# Designing a minibinder for a Chitinophaga HscB domain protein

The target is an iron-sulfur cluster co-chaperone HscB C-terminal domain-containing protein from Chitinophaga.

Target sequence: MHFSKIRIVAMNYFELFDIPVSVEVQEGLLQQRYLGLPGTEENRAAYETLADPQKLLAYVLELKGVLRPGEKMQLPHMFMMEMMPLSERLFALEAAPEGEVRKFRQQMERMQARLWAEVQPIGELTPAKLEELKELHFKQKYLLRIMERLSTFASRDQVL

Starting binder: SKREENLAEFVEDIAEDSFNFLDNFEVTDEQAAYFKKRVPKLLKRVIKRIKDKKLLRRLKKTAKRLKKEAKSEYSKELFKEIEKYLDKLL

Folding the sequences together gives this model.
């Protein structure tokens, strides 16, 4: 397999920092290992990838061969139905007071936390668990898209 | 403008989401009603805020593509309606 041959030649980020492959990384240990390495742009980029829970998840899924770079987001039917009304509310927030924007953001953050809770315990990264984590990845990517749009819309209300 | 570009991208996001939902799943009567009534209403409200003709033409091209690619009757109807609305603005 193509990834197997690449791994023989190249060190992945977990090997670089000498930590176990995981979708949950101890920030203190990761930072300690990073500070023990030369301050190159490459080492900083690797650190930033493993330190960000969303980038970490994507990196693990790509490393395990279940997610291709740029793969189109695929979401469960019921999740999409839950999300569509939020798009109506998101547009209404363009002109909303900061309190309403903050309340919506808190709702999105609670949804992100719930999605992480639903895949617990992580345990061993079996094929079944990796598919569950891949679905999580796409759901969180969708929520991040909503939050990005929120930031774009809300910041314009406070100009002038 | 950047604001209108953001609005156009939002329309494209909703259009692609609607397409994926309608073409990949069997929908209930309630779900079909949502896409027949609420989604076009939302999209038209957002599109109405866009004055840049270049952006409106881009959205029309997207609606035409999604209508052509659609397998679901609901998808075809949705994007036919959006294309018709964009024609009125152009």
């Amino acid at each position: 397999m193509h990834f197997s041959k690449i791994r023989i030649v190249a060190m992945n980020y977990f090997e670089l920092f000498d930590i176990p492959v995981s979708v949950e990384v101890q920030e203190g240990l990761l930072q300690q290992r990073y500070l023990g390495l030369p301050g190159t742009e490459e080492n900083r980029a690797a650190y930033e990838t493993l330190a960000d829970p969303q980038k970490l998840l994507a990196y693990v899924l790509e490393l395990k061969g279940v997610l291709r770079p740029g793969e189109k987001m695929q979401l469960p039917h019921m999740f999409m139905m839950e999300m569509m009304p939020l798009s109506e509310r998101l547009f209404a927030l363009e002109a909303a007071p900061e309190g309403e924007v903050r309340k919506f953001r808190q709702q999105m953050e609670r949804m992100q936390a719930r999605l992480w809770a639903e895949v617990q315990p992580i345990g061993e990264l079996t094929p079944a668990k990796l598919e569950e984590l891949k679905e999580l990845h796409f759901k969180q990517k969708y929520l991040l898209r909503i939050m990005e749009r929120l930031s774009t819309f809300a910041s314009r209300d406070q100009v002038l | 403008s950047k604001r209108e570009e953001n609005l156009a991208e939002f329309v494209e996001d909703i259009a692609e989401d609607s397409f994926n939902f309608l073409d990949n799943f069997e929908v209930t009567d309630e779900q079909a009603a949502y896409f027949k009534k609420r989604v076009p209403k939302l999209l038209k409200r957002v599109i109405k805020r866009i004055k840049d003709k270049k952006l409106l033409r881009r959205l029309k091209k997207t609606a035409k593509r999604l209508k052509k690619e659609a397998k679901s009757e609901y998808s075809k109807e949705l994007f036919k309606e959006i294309e018709k609305y964009l024609d009125k603005l152009l």

All structures and binding effects here, however plausible, are computed rather than measured.

## The surface around target F91

Problem: The starting binder is the first baseline. What follows from changing its helix 1, F to L at position 10 and S to V at 18?

Solution: Binding is predicted to be far weaker. F10 rests against target S87, L90, F91 and F153, while S18 only grazes target M84. The variant has no reliable placement, and neither mutation can be blamed individually.

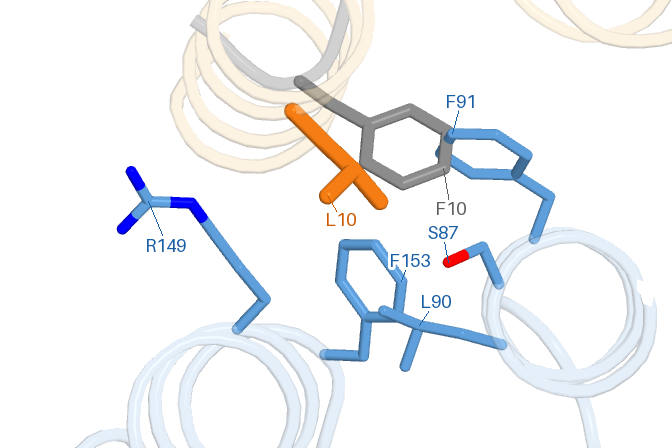
F to L at position 10 near target L90, F91 and F153, with the old side chain gray, the new orange and target residues blue. Only one of the repeated predictions is pictured each time, with dashes for its possible hydrogen bonds; the text counts only contacts that most of the models share.

Problem: What does L to N at position 42, in helix 2, do?

Solution: The modelled interface deteriorates sharply. L42 lies against target E88 and F91; with asparagine, no dependable pose emerges. A polar amide probably covers that aromatic ring poorly.

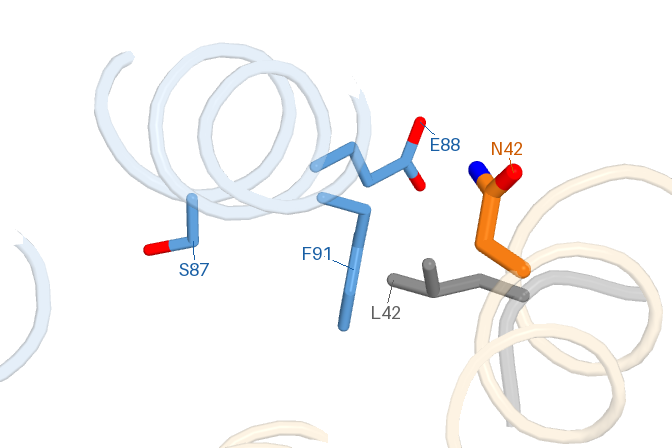
L to N at position 42, with target S87, E88 and F91.

Problem: How does F to S at position 10 fare with V to M at 39, in helix 2?

Solution: The pair is expected to hurt greatly. S10 retains only target F91, which binder I14 now also touches, and position 39 loses its faint contact with target M84. Serine likely leaves the ring's space underfilled.

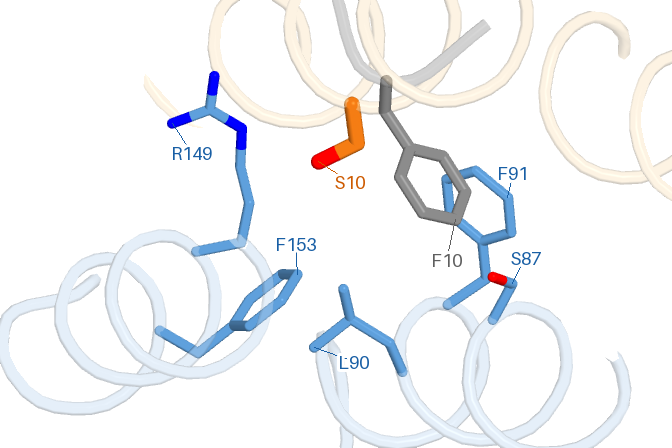
F to S at position 10, with target L90, F91 and F153.

Problem: And F to V at position 10 alone?

Solution: This is predicted to be severely damaging. No credible pose remains, suggesting that a small hydrophobic group cannot replace the broad ring.

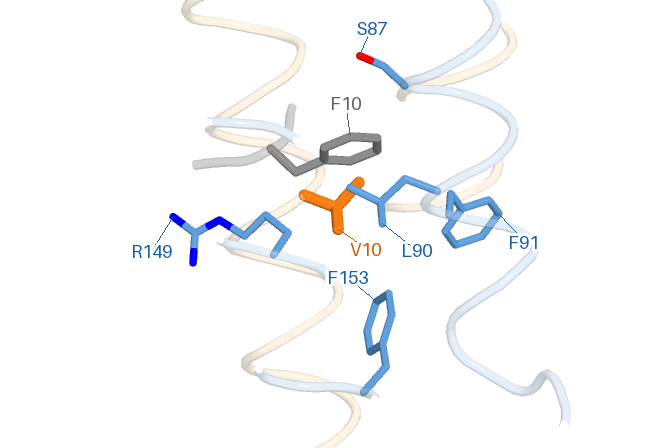
F to V at position 10, with target L90, F91 and F153.

Problem: What about F to I at position 10 with F to R at loop position 25?

Solution: The variant is predicted to bind worse. I10 reaches only target F153. Position 25 releases target H77, which binder N24 picks up, and binder Y34 loses its hydrogen bonds to the target. Either mutation could contribute.

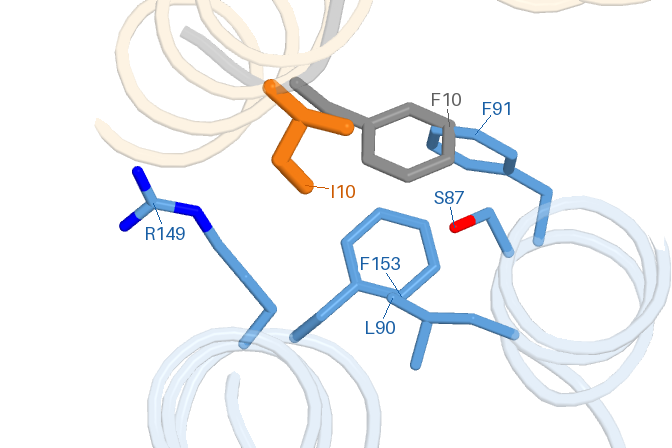
F to I at position 10, with target L90, F91 and F153.

Problem: How does the binder respond to V to G at position 39 and L to F at 42?

Solution: The pair is predicted to be tolerated, without benefit. F42 keeps target E88 and F91 and adds S87, so a larger hydrophobic group seems to fit. G39 makes no lasting contact, and binder Y34 loses its hydrogen bonds. The original baseline stands.

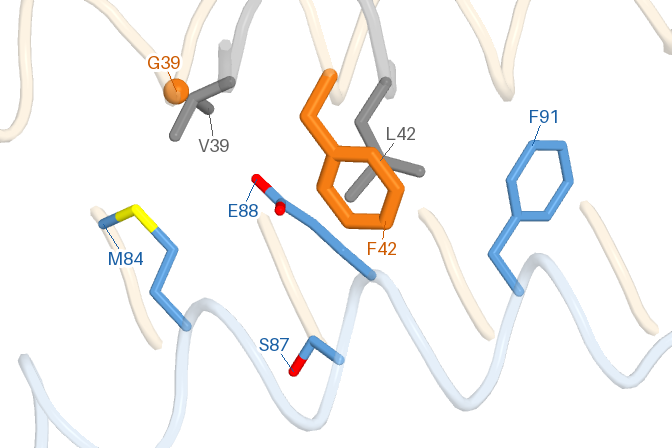
L to F at position 42 and V to G at 39, with target M84, S87, E88 and F91.

## The ends of helix 1 and the face of helix 2

Problem: What happens with L to F at position 7 and N to Q at 20, both in helix 1?

Solution: This design is predicted to bind more tightly and becomes the baseline. L7 touched only target F153; F7 also reaches F91. Q20 hydrogen-bonds to the backbone of target M73, where the shorter N20 had no stable partner. Extra reach may help at either site.

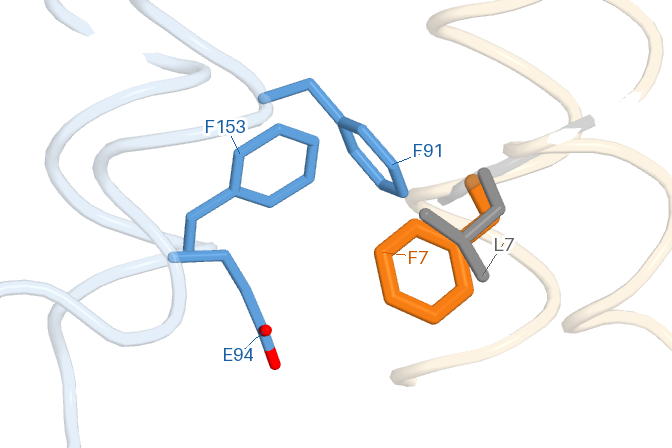
L to F at position 7, with target F91, E94 and F153.

Problem: What is the effect of L to R at position 42?

Solution: Predicted binding is much weaker. Leucine sits against target S87, E88 and F91, whereas arginine yields no trustworthy pose. Despite the nearby acidic E88, this site apparently prefers a nonpolar group.

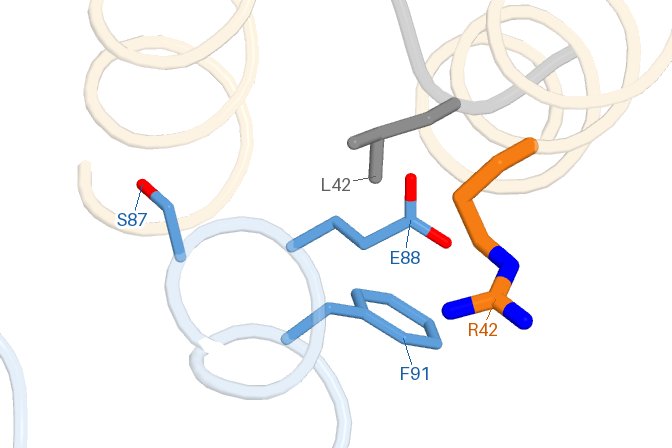
L to R at position 42, with target S87, E88 and F91.

Problem: Consider Q to E at position 20 with R to Q at 49, in helix 2. What results?

Solution: The modelled interface deteriorates. E20 cannot donate the hydrogen bond to target M73's backbone and merely brushes target K72. Q49 trades a salt bridge with target E94 for contact with F91. Either loss may matter.

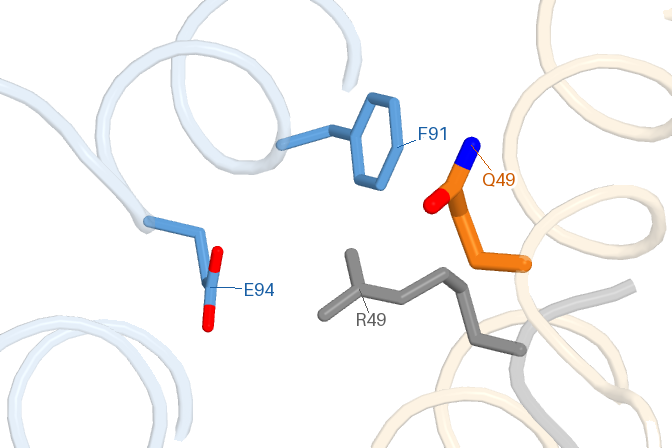
R to Q at position 49, with target F91 and E94.

## The methionine patch and charged rim

Problem: What does V to S at position 39 bring?

Solution: It is predicted to be advantageous and joins the baseline. S39 only skims target M84, where V39 had no steady contact, which hardly explains the gain. The effect may be indirect: binder V27, Y34 and R38 gain packing against target H77, M81 and M84 respectively, although binder F25 leaves H77 and two hydrogen bonds disappear.

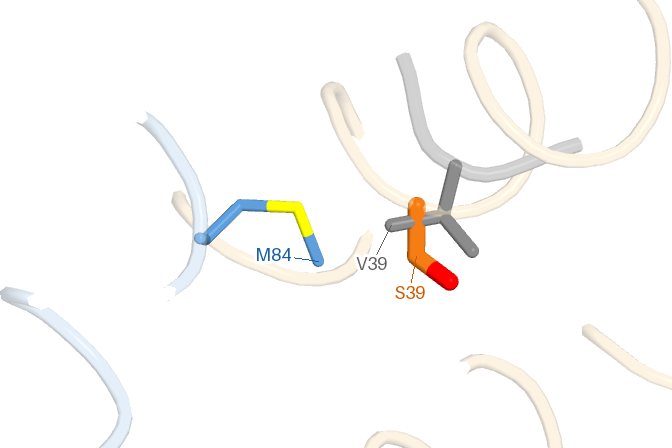
V to S at position 39, with target M84.

Problem: How do R to K at position 3, in helix 1, and R to T at 49 perform?

Solution: Predicted binding is essentially unchanged, so neither is kept. K3 preserves the salt bridge to target E94 and avoids R3's closeness to the like-charged target R156. T49 loses its own bridge to E94 and most contact with target F91. These effects may offset each other.

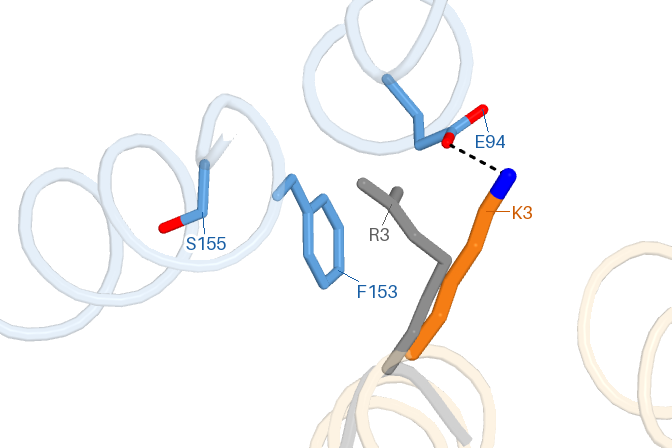
R to K at position 3, with target E94, F153 and S155.

Problem: What comes of E to D at position 9 and I to S at 14, both in helix 1?

Solution: The design is predicted to bind far worse. E9 forms a salt bridge with target R149, while I14 scarcely meets target S87. The variant lacks a convincing pose. Aspartate's shorter reach or lost hydrophobic support within the binder could be responsible.

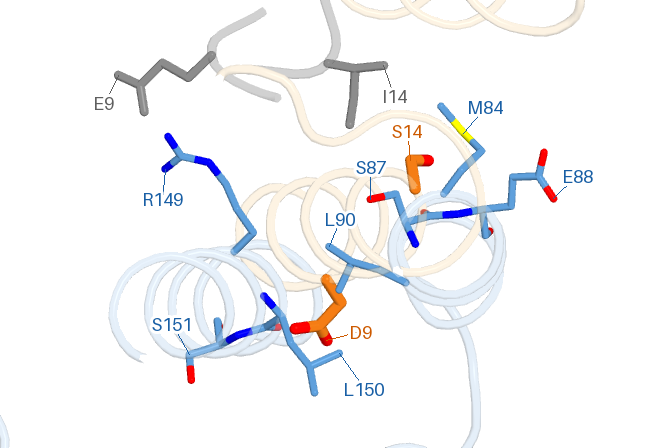
E to D at position 9 and I to S at 14, overlaid on the earlier design's pose, with target residues including S87 and R149.

Problem: What follows from F to P at position 25 and F to W at 35, in helix 2?

Solution: The modelled interface improves, and both enter the baseline. Position 25 has no steady target contact before or after. W35 meets target M80 and M84 as F35 did, and binder Q20 gains a hydrogen bond to target L75's backbone. Proline may stiffen the loop, but neither mutation is tested alone.

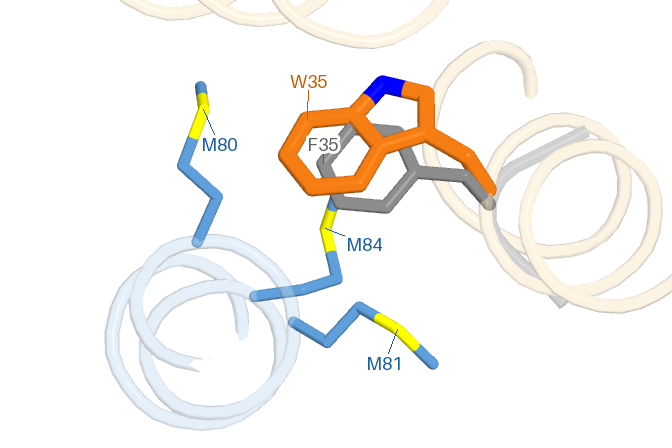
F to W at position 35, with target M80, M81 and M84.

## The aromatic patch and target loop

Problem: What about R to K at position 45, in helix 2, with L to I at 86, in helix 4?

Solution: No real change in binding is expected, and the baseline holds. K45 lies against target F91 as arginine did, probably through its hydrocarbon stem. Position 86 stays off the interface, and binder N6 loses contact with target T152.

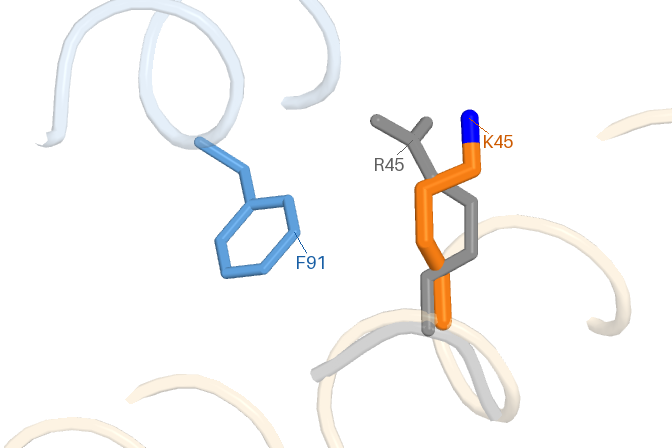
R to K at position 45, with target F91.

Problem: How do F to Y at position 10 and R to N at 45 compare?

Solution: They are predicted to be tolerated but offer no gain, and are not adopted. Y10 keeps target L90, R149 and F153, loses F91 and hydrogen-bonds to S87's backbone. N45 only grazes target F91. Unlike the smaller replacements, tyrosine retains the ring, which likely explains the tolerance.

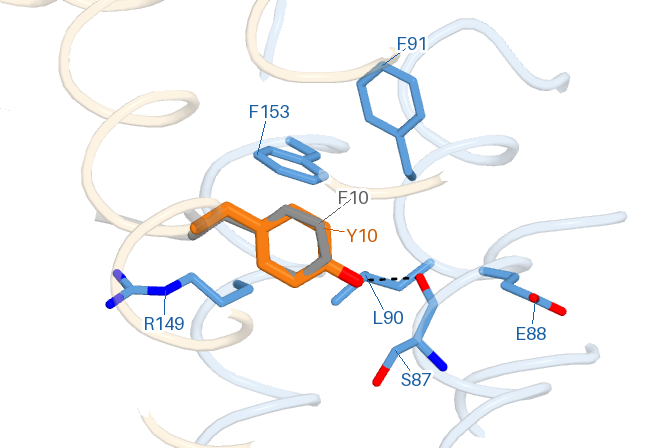
F to Y at position 10, with target S87, L90, F91, R149 and F153.

Problem: What happens with Q to N at position 20 and W to F at 35?

Solution: Predicted binding stays about level, leaving the baseline in place. N20 exchanges hydrogen bonds with the backbones of target M73 and L75 for one to target K72. F35 touches target M80, M81 and M84. Neither glutamine nor tryptophan therefore appears indispensable.

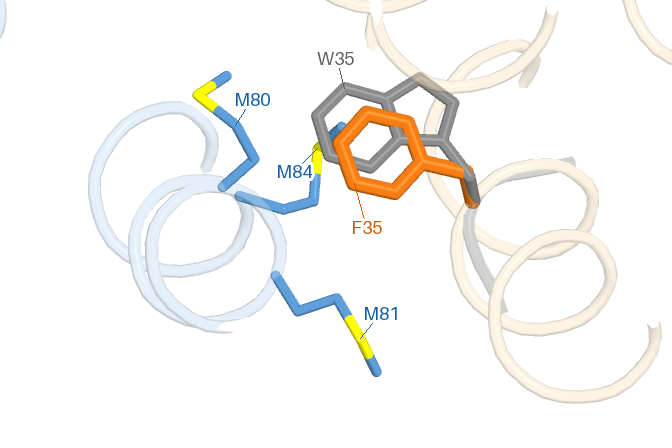
W to F at position 35, with target M80, M81 and M84.

## What the target wants

The best design carries L to F at position 7, N to Q at 20, F to P at 25, F to W at 35 and V to S at 39. It is predicted to bind far better than the start, with a confidently modelled interface.

Final binder: SKREENFAEFVEDIAEDSFQFLDNPEVTDEQAAYWKKRSPKLLKRVIKRIKDKKLLRRLKKTAKRLKKEAKSEYSKELFKEIEKYLDKLL

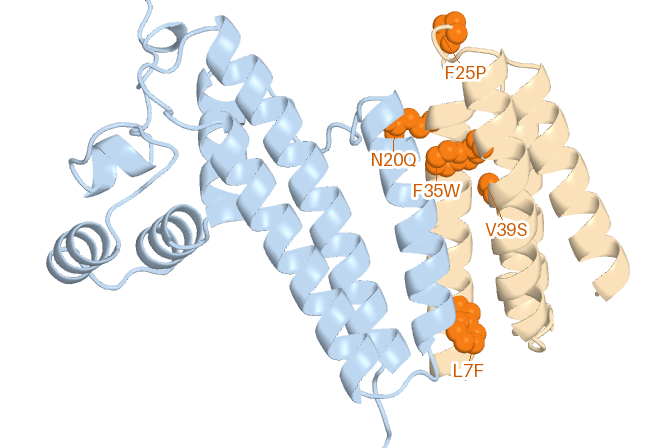
The final complex, with the target pale blue, the binder pale orange and side chains that differ from the start as orange spheres.

The predictions favor hydrophobic cover over target L90, F91 and F153: phenylalanine or tyrosine at binder position 10, leucine or phenylalanine at 42, and possibly a ring at 7. Binder F21 and an aromatic residue at 35 cover the patch formed by target M80, M81 and M84, with serine favored over valine at nearby binder position 39.

Around these patches, the best model pairs binder E9, D13 and D17 with target R145 and R149, binder R38 with target E88, and binder R3 and R49 with target E94, though not every bridge appears essential. An amide at binder position 20 hydrogen-bonds to the target loop.

The predictions argue against small or aliphatic residues at binder position 10, polar or charged ones at 42, and shortening E9 together with making position 14 polar.